The target is an Arthrobacter protein N-acetyltransferase of the RimJ/RimL family: MLLKAATPEDLGAYLHGGAESLAAVLGVSIPAGWPEYPWLIDFTLKALLKQPGQAEWRMYYFLDPELGVLLGSGGYKGPPKNGTVEIGYEIAPGFRGQGYATAAVRQLVDRAFNTVEVAAVEARTLPHTNASGAVLTKAGFACQGIVPDEQTGQAWLWRKTRPEHDP

The starting binder is a nanobody, numbered sequentially rather than by an antibody scheme: EVQLLESGGGEVQPGGSLRLSCAASGFTISTYSMSWYRQAPGKQREWVSEINDDGRTNYAESVKGRFTISRDNAKNTLYLQMSSLRAEDTAVYYCAKHANAGGLIYYLHWGQGTLVTVKP

Co-folded model of the target and the binder:
């Protein structure tokens, strides 16, 4: 699985020419049911046009170069704040249940910890047992309990801290 | 375009029942986690119930045994059957769609809400 940071060129290609234009720019096929959040593509383009230096802390495509397909997308909800980044992801419907979500989360965590300022990676779920909690558990996150959430009122916060002997 | 349209709210006496509906368009509800939330005046939004893509249901402790979430896949409609209503259940009720089937709070789509008033 290859994580590729979204750029204004590829985001613009999707917004103006849809999945076919994005496929041409990325050199992969775009599966049915992706993207779940088309508005996020526009939002990300606007954010990168305002602050181009933040591309590494925004949206990534999850690619399989051998199969020539996009598996999903995800990334960070902005640059580190007090040593912490929050992640999210989506896996295209045809690729769910095959371990791709766990692989993407692990790579996002590893990428975040390559930045010395990052002490922790966080994610939020509904406040009950669910499939995303299972993915986060496999990736080494621990549930921290209920926190306030601006969108949902309450959420379970999941946290993975930098290993003590990080290289 | 994803749209969620709630209906079925209204006034009810304590101990009464209501059935809320959420008509969905722009996606197939059986392929996503769907939730009900509520927000009372001056309170933060509160999760009420979820049904995931495999049909498993989850409830907040405050509504267990009184509320039942369900869906009709042929009508692309989510339901909340509310029974034994109490004054504390007075709120605007919102339908919400999650990404994937997984319960991740990445981004959600929200309906406009429907008001339920349980008379004191």

Every structure here is computed, and every binding outcome is inferred from those structures rather than measured.

Will Gly103Glu, in the binder's CDR3, let it engage the target more strongly?

Prediction: No, less strongly. Gly103 makes a backbone hydrogen bond with target Leu126. Glutamate adds bulk and charge and restricts the backbone, but the mutant has no reliable pose to show which of these matters. The starting design remains the parent.

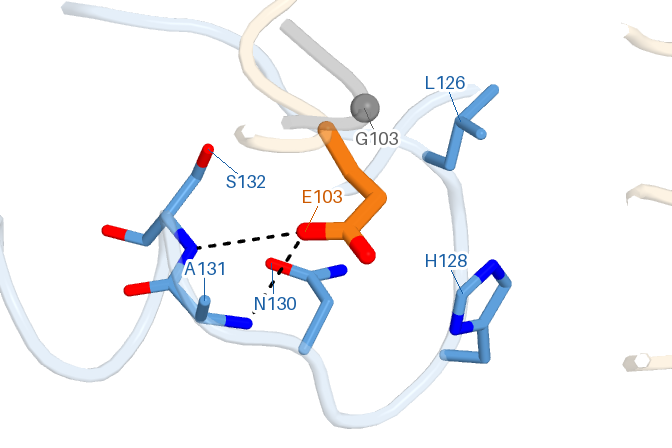
Gly103Glu near target Leu126, Asn130 and Ser132, with the old side chain gray, the new one orange and target residues blue. Here and below, any dashes link polar atoms that lie close in one sampled model; a bond that most other predictions lack is treated as absent in the text.

Is binding diminished in the mutant combining Asp53Arg, Ala99Phe, Ala101Trp and Tyr107Ser?

Prediction: No, it is enhanced. The binder shifts its pose. Where Ala101 only grazed target Arg96, Trp101 lies against target Leu40 and the strand residues Gly74, Gly75, Tyr76, Gly88 and Tyr89. Glycines can leave room for a broad, flat ring to rest on a strand's backbone.

In CDR2, Asp53 had no steady contact, whereas Arg53 forms a salt bridge with target Glu36. Phe99 meets target Trp39, which position 107 lets go of on becoming serine. No single mutation can take the credit yet, and all four pass into the new parent.

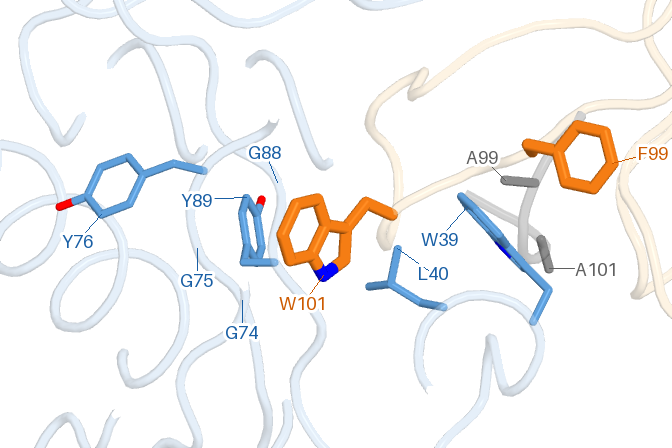
Ala101Trp and Ala99Phe near target Trp39, Leu40, Gly74 and Tyr89, with the old binder laid onto the new pose.

Would the Trp101Ala mutant be a stronger or a weaker candidate for binding?

Prediction: Much weaker, it seems. A methyl group cannot cover the surface that the indole ring spans, and the binder no longer settles into a clear position. This isolated reversal suggests that Trp101 anchors the parent, so it stays.

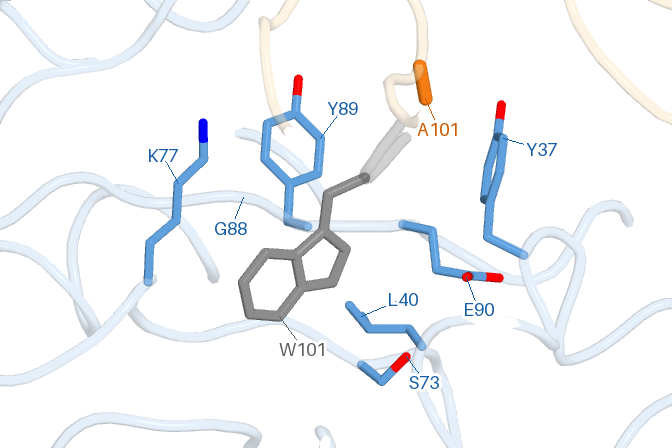
Trp101Ala laid onto the parent's pose, near target Leu40, Gly88 and Tyr89.

In what direction, if any, would Trp101His, Gly103Glu, Ile105Ser and Tyr106Leu together move binding?

Prediction: Sharply downward. In the parent, Ile105 rests against target Arg124, Thr125, Leu126 and Thr152, while Tyr106 meets target Trp39, Leu40, Phe43 and Lys77. The mutant shrinks both side chains along with Trp101, and it cannot be placed with confidence. Lost nonpolar packing is a plausible cause, though the four effects cannot be separated. The parent is kept.

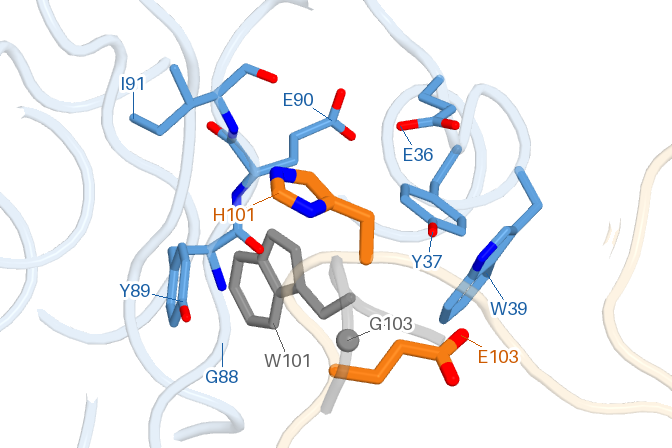
Trp101His and Gly103Glu laid onto the parent's pose, with target Tyr37, Tyr89 and Glu90.

What is the expected outcome of just Gly103Glu and Tyr106Leu?

Prediction: Probably improved binding. Gly103 offered only a backbone hydrogen bond to target Ser132. Glu103 bonds to that serine's side chain and to the backbone of target Ala131 and Ser132, at the start of a helix, where exposed amide groups typically welcome a negative charge. Leu106 covers less than tyrosine did, but keeps the contact with target Trp39 and the backbone bond to target Lys77.

Both mutations are carried forward. Gly103Glu alone hurt the starting design, so its value appears to depend on the surrounding residues or the shifted pose.

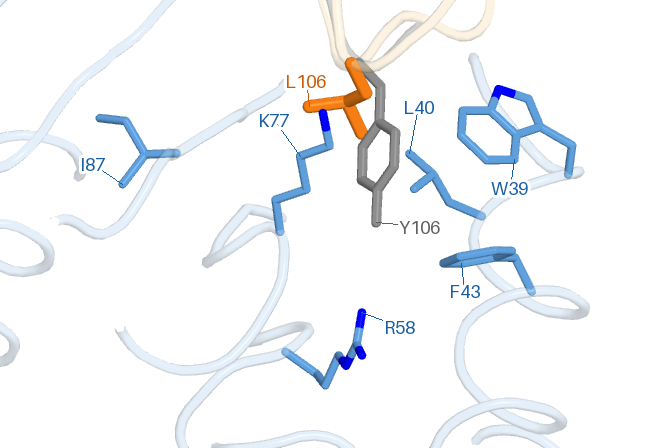
Tyr106Leu near target Trp39, Leu40, Phe43 and Lys77.

Will Trp101Asp let the binder engage the target more strongly?

Prediction: No, far less strongly. The parent's Trp101 now also reaches target Met59, Ser73 and Glu90. Aspartate would give up the ring's packing and bring a negative charge near that glutamate, which may be why no dependable pose emerges. Tryptophan stays.

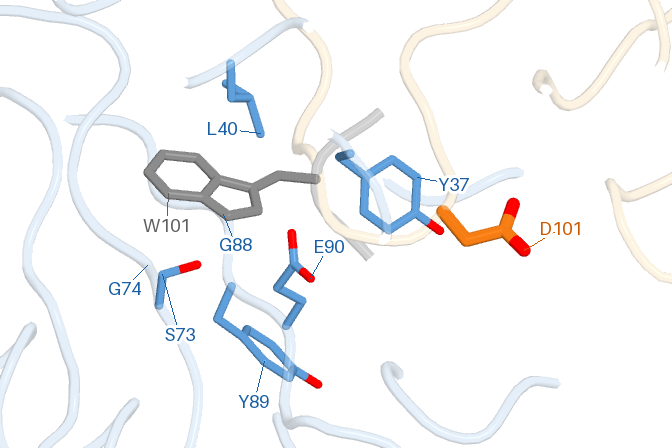
Trp101Asp laid onto the parent's pose, near target Leu40, Ser73, Tyr89 and Glu90.

Is binding diminished in the Leu104Ile mutant?

Prediction: No, it is enhanced. Both side chains touch target Gly88, Tyr89 and Ala123, so the contacts do not explain the gain. Isoleucine branches closer to the backbone and may simply fit these strands better. Ile104 joins the parent.

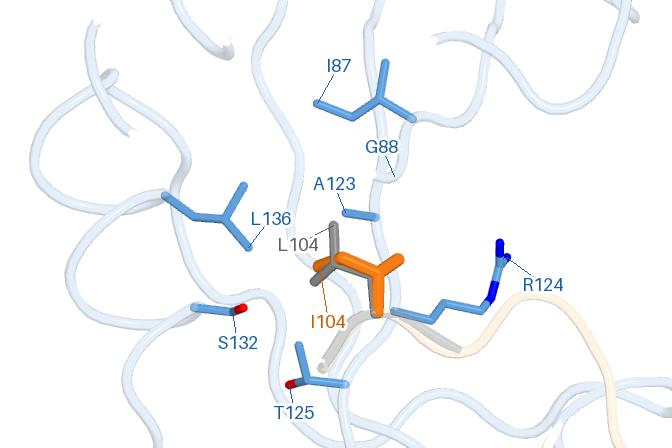
Leu104Ile near target Gly88, Ala123 and Leu136.

Would a mutant with Arg53Trp, His98Leu and Glu103Tyr be a stronger or a weaker candidate?

Prediction: Much weaker, it seems. Tyr103 lies along target Leu126, His128 and Asn130 but gives up glutamate's hydrogen bonds to the helix. Leu98 hardly reaches target Leu126, which His98 packed against. Trp53 keeps the bond to the backbone of target Glu36 and adds packing, but has no positive charge. The new aromatic contacts apparently fail to repay these losses, and the parent stands.

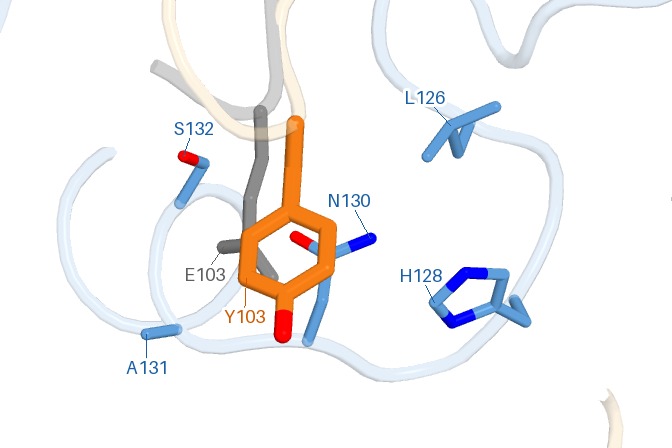
Glu103Tyr near target Leu126, His128, Asn130 and Ser132.

In what direction, if any, would Gly102Phe move binding?

Prediction: Steeply downward. The backbone of Gly102 hydrogen-bonds to target Tyr37 and Tyr89, while the mutant finds no convincing pose. There is probably too little room for another ring beside Trp101, or the loop needs glycine's flexibility. Gly102 is retained.

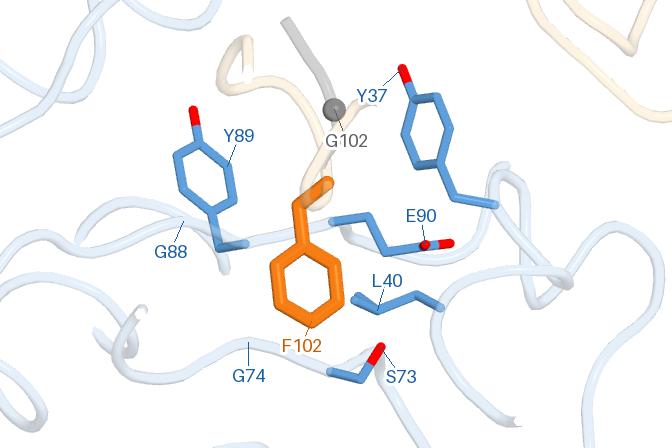
Gly102Phe with target Tyr37, Gly88, Tyr89 and Glu90.

What is the expected outcome of Asn58Ala, Asn100Lys and Ile105Val?

Prediction: Probably improved binding. Each position keeps its partners: Ala58 touches target His128, Lys100 meets target Tyr37 and Trp39, and Val105 preserves the backbone bond with target Arg124 while now also packing against it.

Elsewhere, binder Ser33, Asn52 and Arg53 gain contacts with target Tyr37, and Gly102 loses its backbone bonds. The gain may come from this rearrangement, but it cannot be assigned to one mutation. All three enter the parent.

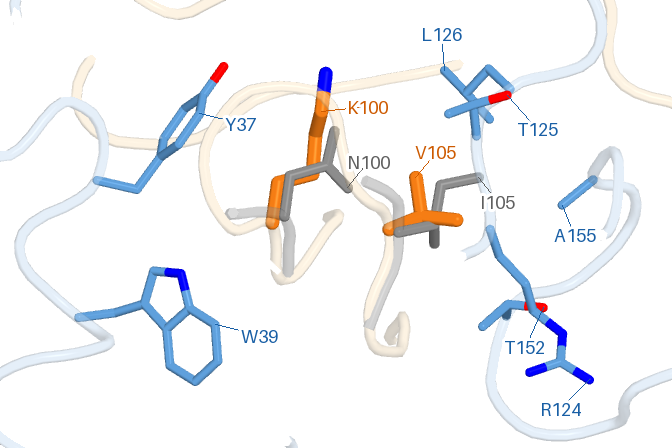
Ile105Val and Asn100Lys with target Tyr37, Trp39, Arg124 and Leu126.

Will Thr31Ser, Glu103Gly, Val105Ile and Leu106Phe let the binder engage the target more strongly?

Prediction: No, less strongly. Phe106 adds packing against target Phe43 and Lys77, Ile105 keeps the bond with target Arg124, and position 31 in CDR1 had little contact to lose. Gly103, however, cannot make glutamate's side-chain bonds to the helix, and binder Ser33 and Asn52 release target Tyr37. Those losses may outweigh the added packing. The parent is unchanged.

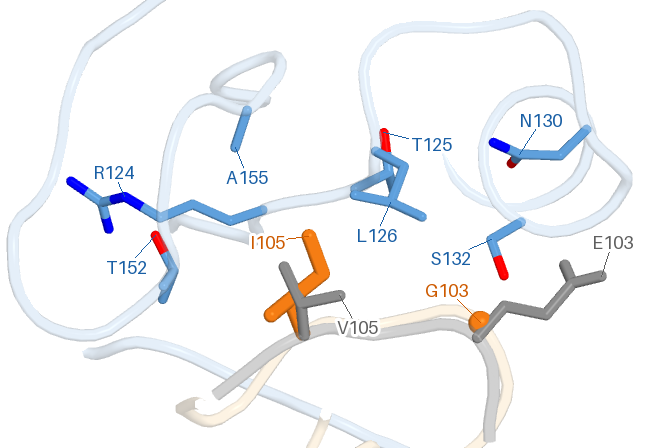
Val105Ile and Glu103Gly near target Arg124, Leu126, Asn130 and Ser132.

Is binding diminished in the mutant carrying Arg53Val, Lys100Ala and Ser107Gly?

Prediction: Yes, greatly diminished. The long, positive side chains of Arg53 and Lys100 both lean on target Tyr37, next to the target's acidic Glu36, whereas Ser107 only brushes target Gln151 and Thr152. Shortening the first two is a likely problem, though glycine could also loosen the loop, and there is no trustworthy pose to check. None of these mutations is kept.

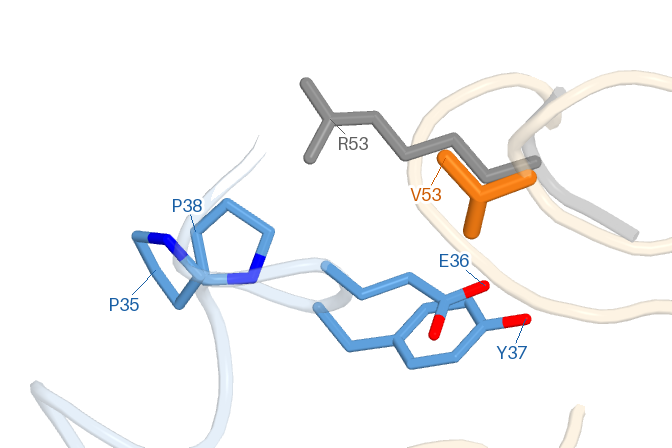
Arg53Val laid onto the parent's pose, near target Glu36 and Tyr37.

Would a mutant with Glu103Asp and Leu106Trp be a stronger or a weaker candidate?

Prediction: Weaker, it seems. Asp103 makes the same contacts as glutamate, and Trp106 adds packing against target Tyr76 and Lys77, so the local contacts do not explain the drop. Binder Ser33 and Asn52 again lose target Tyr37, hinting at a small, unfavorable adjustment across the interface. Glu103 and Leu106 stay.

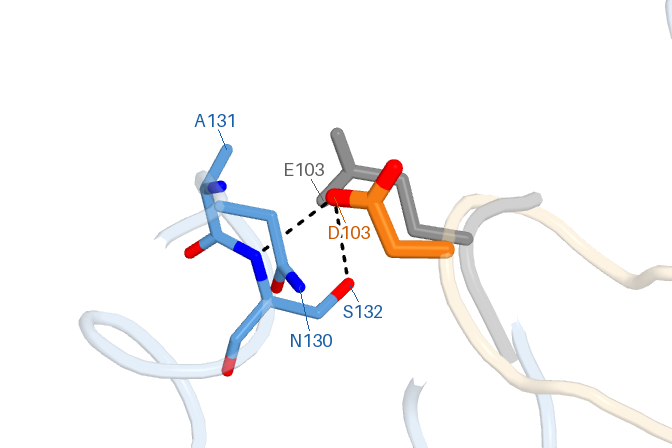
Glu103Asp beside target Asn130, Ala131 and Ser132.

In what direction, if any, would Arg53Glu move binding?

Prediction: Far downward. Glu53 still touches target Tyr37 but loses arginine's hydrogen bond to the backbone of target Glu36. Binder Ser33, Asn52 and Lys100 also come away from that tyrosine. A carboxylate cannot donate the lost bond, and it probably repels the target's nearby glutamate. The parent keeps Arg53.

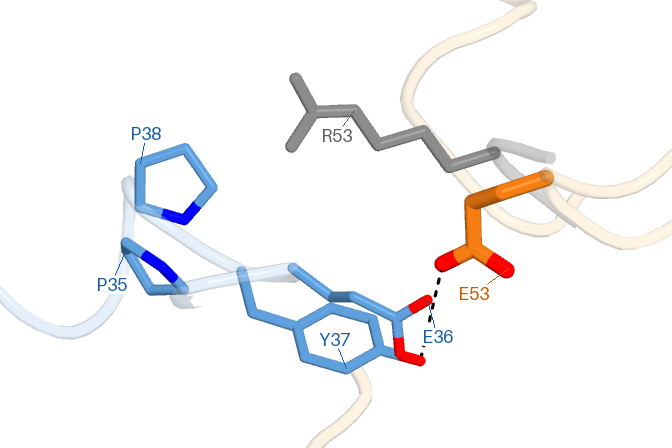
Arg53Glu beside target Pro35, Glu36, Tyr37 and Pro38.

What is the expected outcome of Arg53Asp with Trp101Ile?

Prediction: Probably much diminished binding. Aspartate replaces the arginine that bonds to target Glu36, and isoleucine offers neither tryptophan's flat face nor its hydrogen bond to target Ser73. The mutant's placement is uncertain, but earlier results at both positions suggest that each mutation contributes. Neither is adopted.

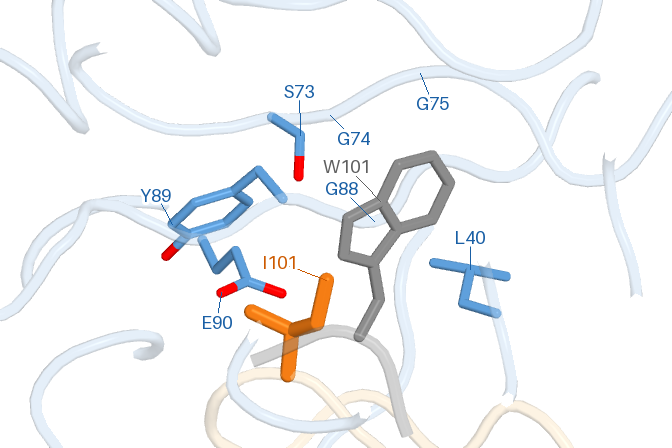
Trp101Ile laid onto the parent's pose, near target Ser73, Gly74, Gly75 and Tyr89.

The best design overall is the last parent, which carries Asp53Arg, Asn58Ala, Ala99Phe, Asn100Lys, Ala101Trp, Gly103Glu, Leu104Ile, Ile105Val, Tyr106Leu and Tyr107Ser. Its interface is modelled with confidence, and it is predicted to bind far better than the start.

Its sequence is: EVQLLESGGGEVQPGGSLRLSCAASGFTISTYSMSWYRQAPGKQREWVSEINRDGRTAYAESVKGRFTISRDNAKNTLYLQMSSLRAEDTAVYYCAKHFKWGEIVLSLHWGQGTLVTVKP

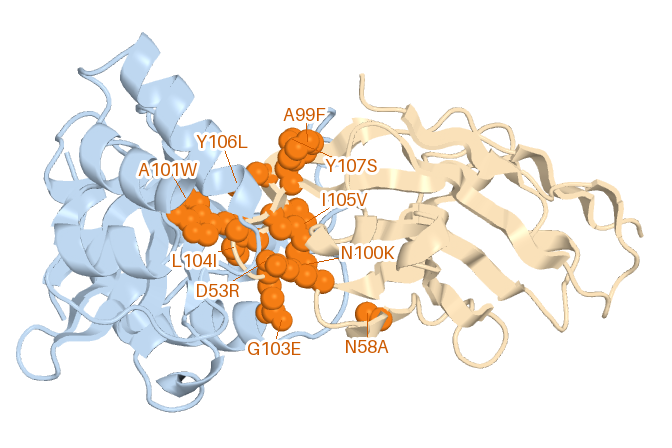
The whole final complex, with the target pale blue, the binder pale orange and side chains that differ from the start as orange spheres.

Against this target, the predictions favor a binder built around tryptophan at CDR3 position 101, lying on the target's glycine-rich strands, with glycine beside it at 102. In that setting, they favor glutamate at 103 to bond with target Ala131 and Ser132, and isoleucine at 104. The best design also has compact nonpolar side chains at 105 and 106 and phenylalanine at 99 against target Trp39, though these were only tested in combinations.

Around target Glu36 and Tyr37, the predictions favor long, positive side chains: arginine at binder position 53 and, less certainly, lysine at 100. They argue against an acid at 53, a smaller residue at 101 and bulk at 102. Extra contact is not enough on its own, since mutants that put larger rings at 103 or 106, alongside other changes, touch new target residues and are still predicted to bind less well.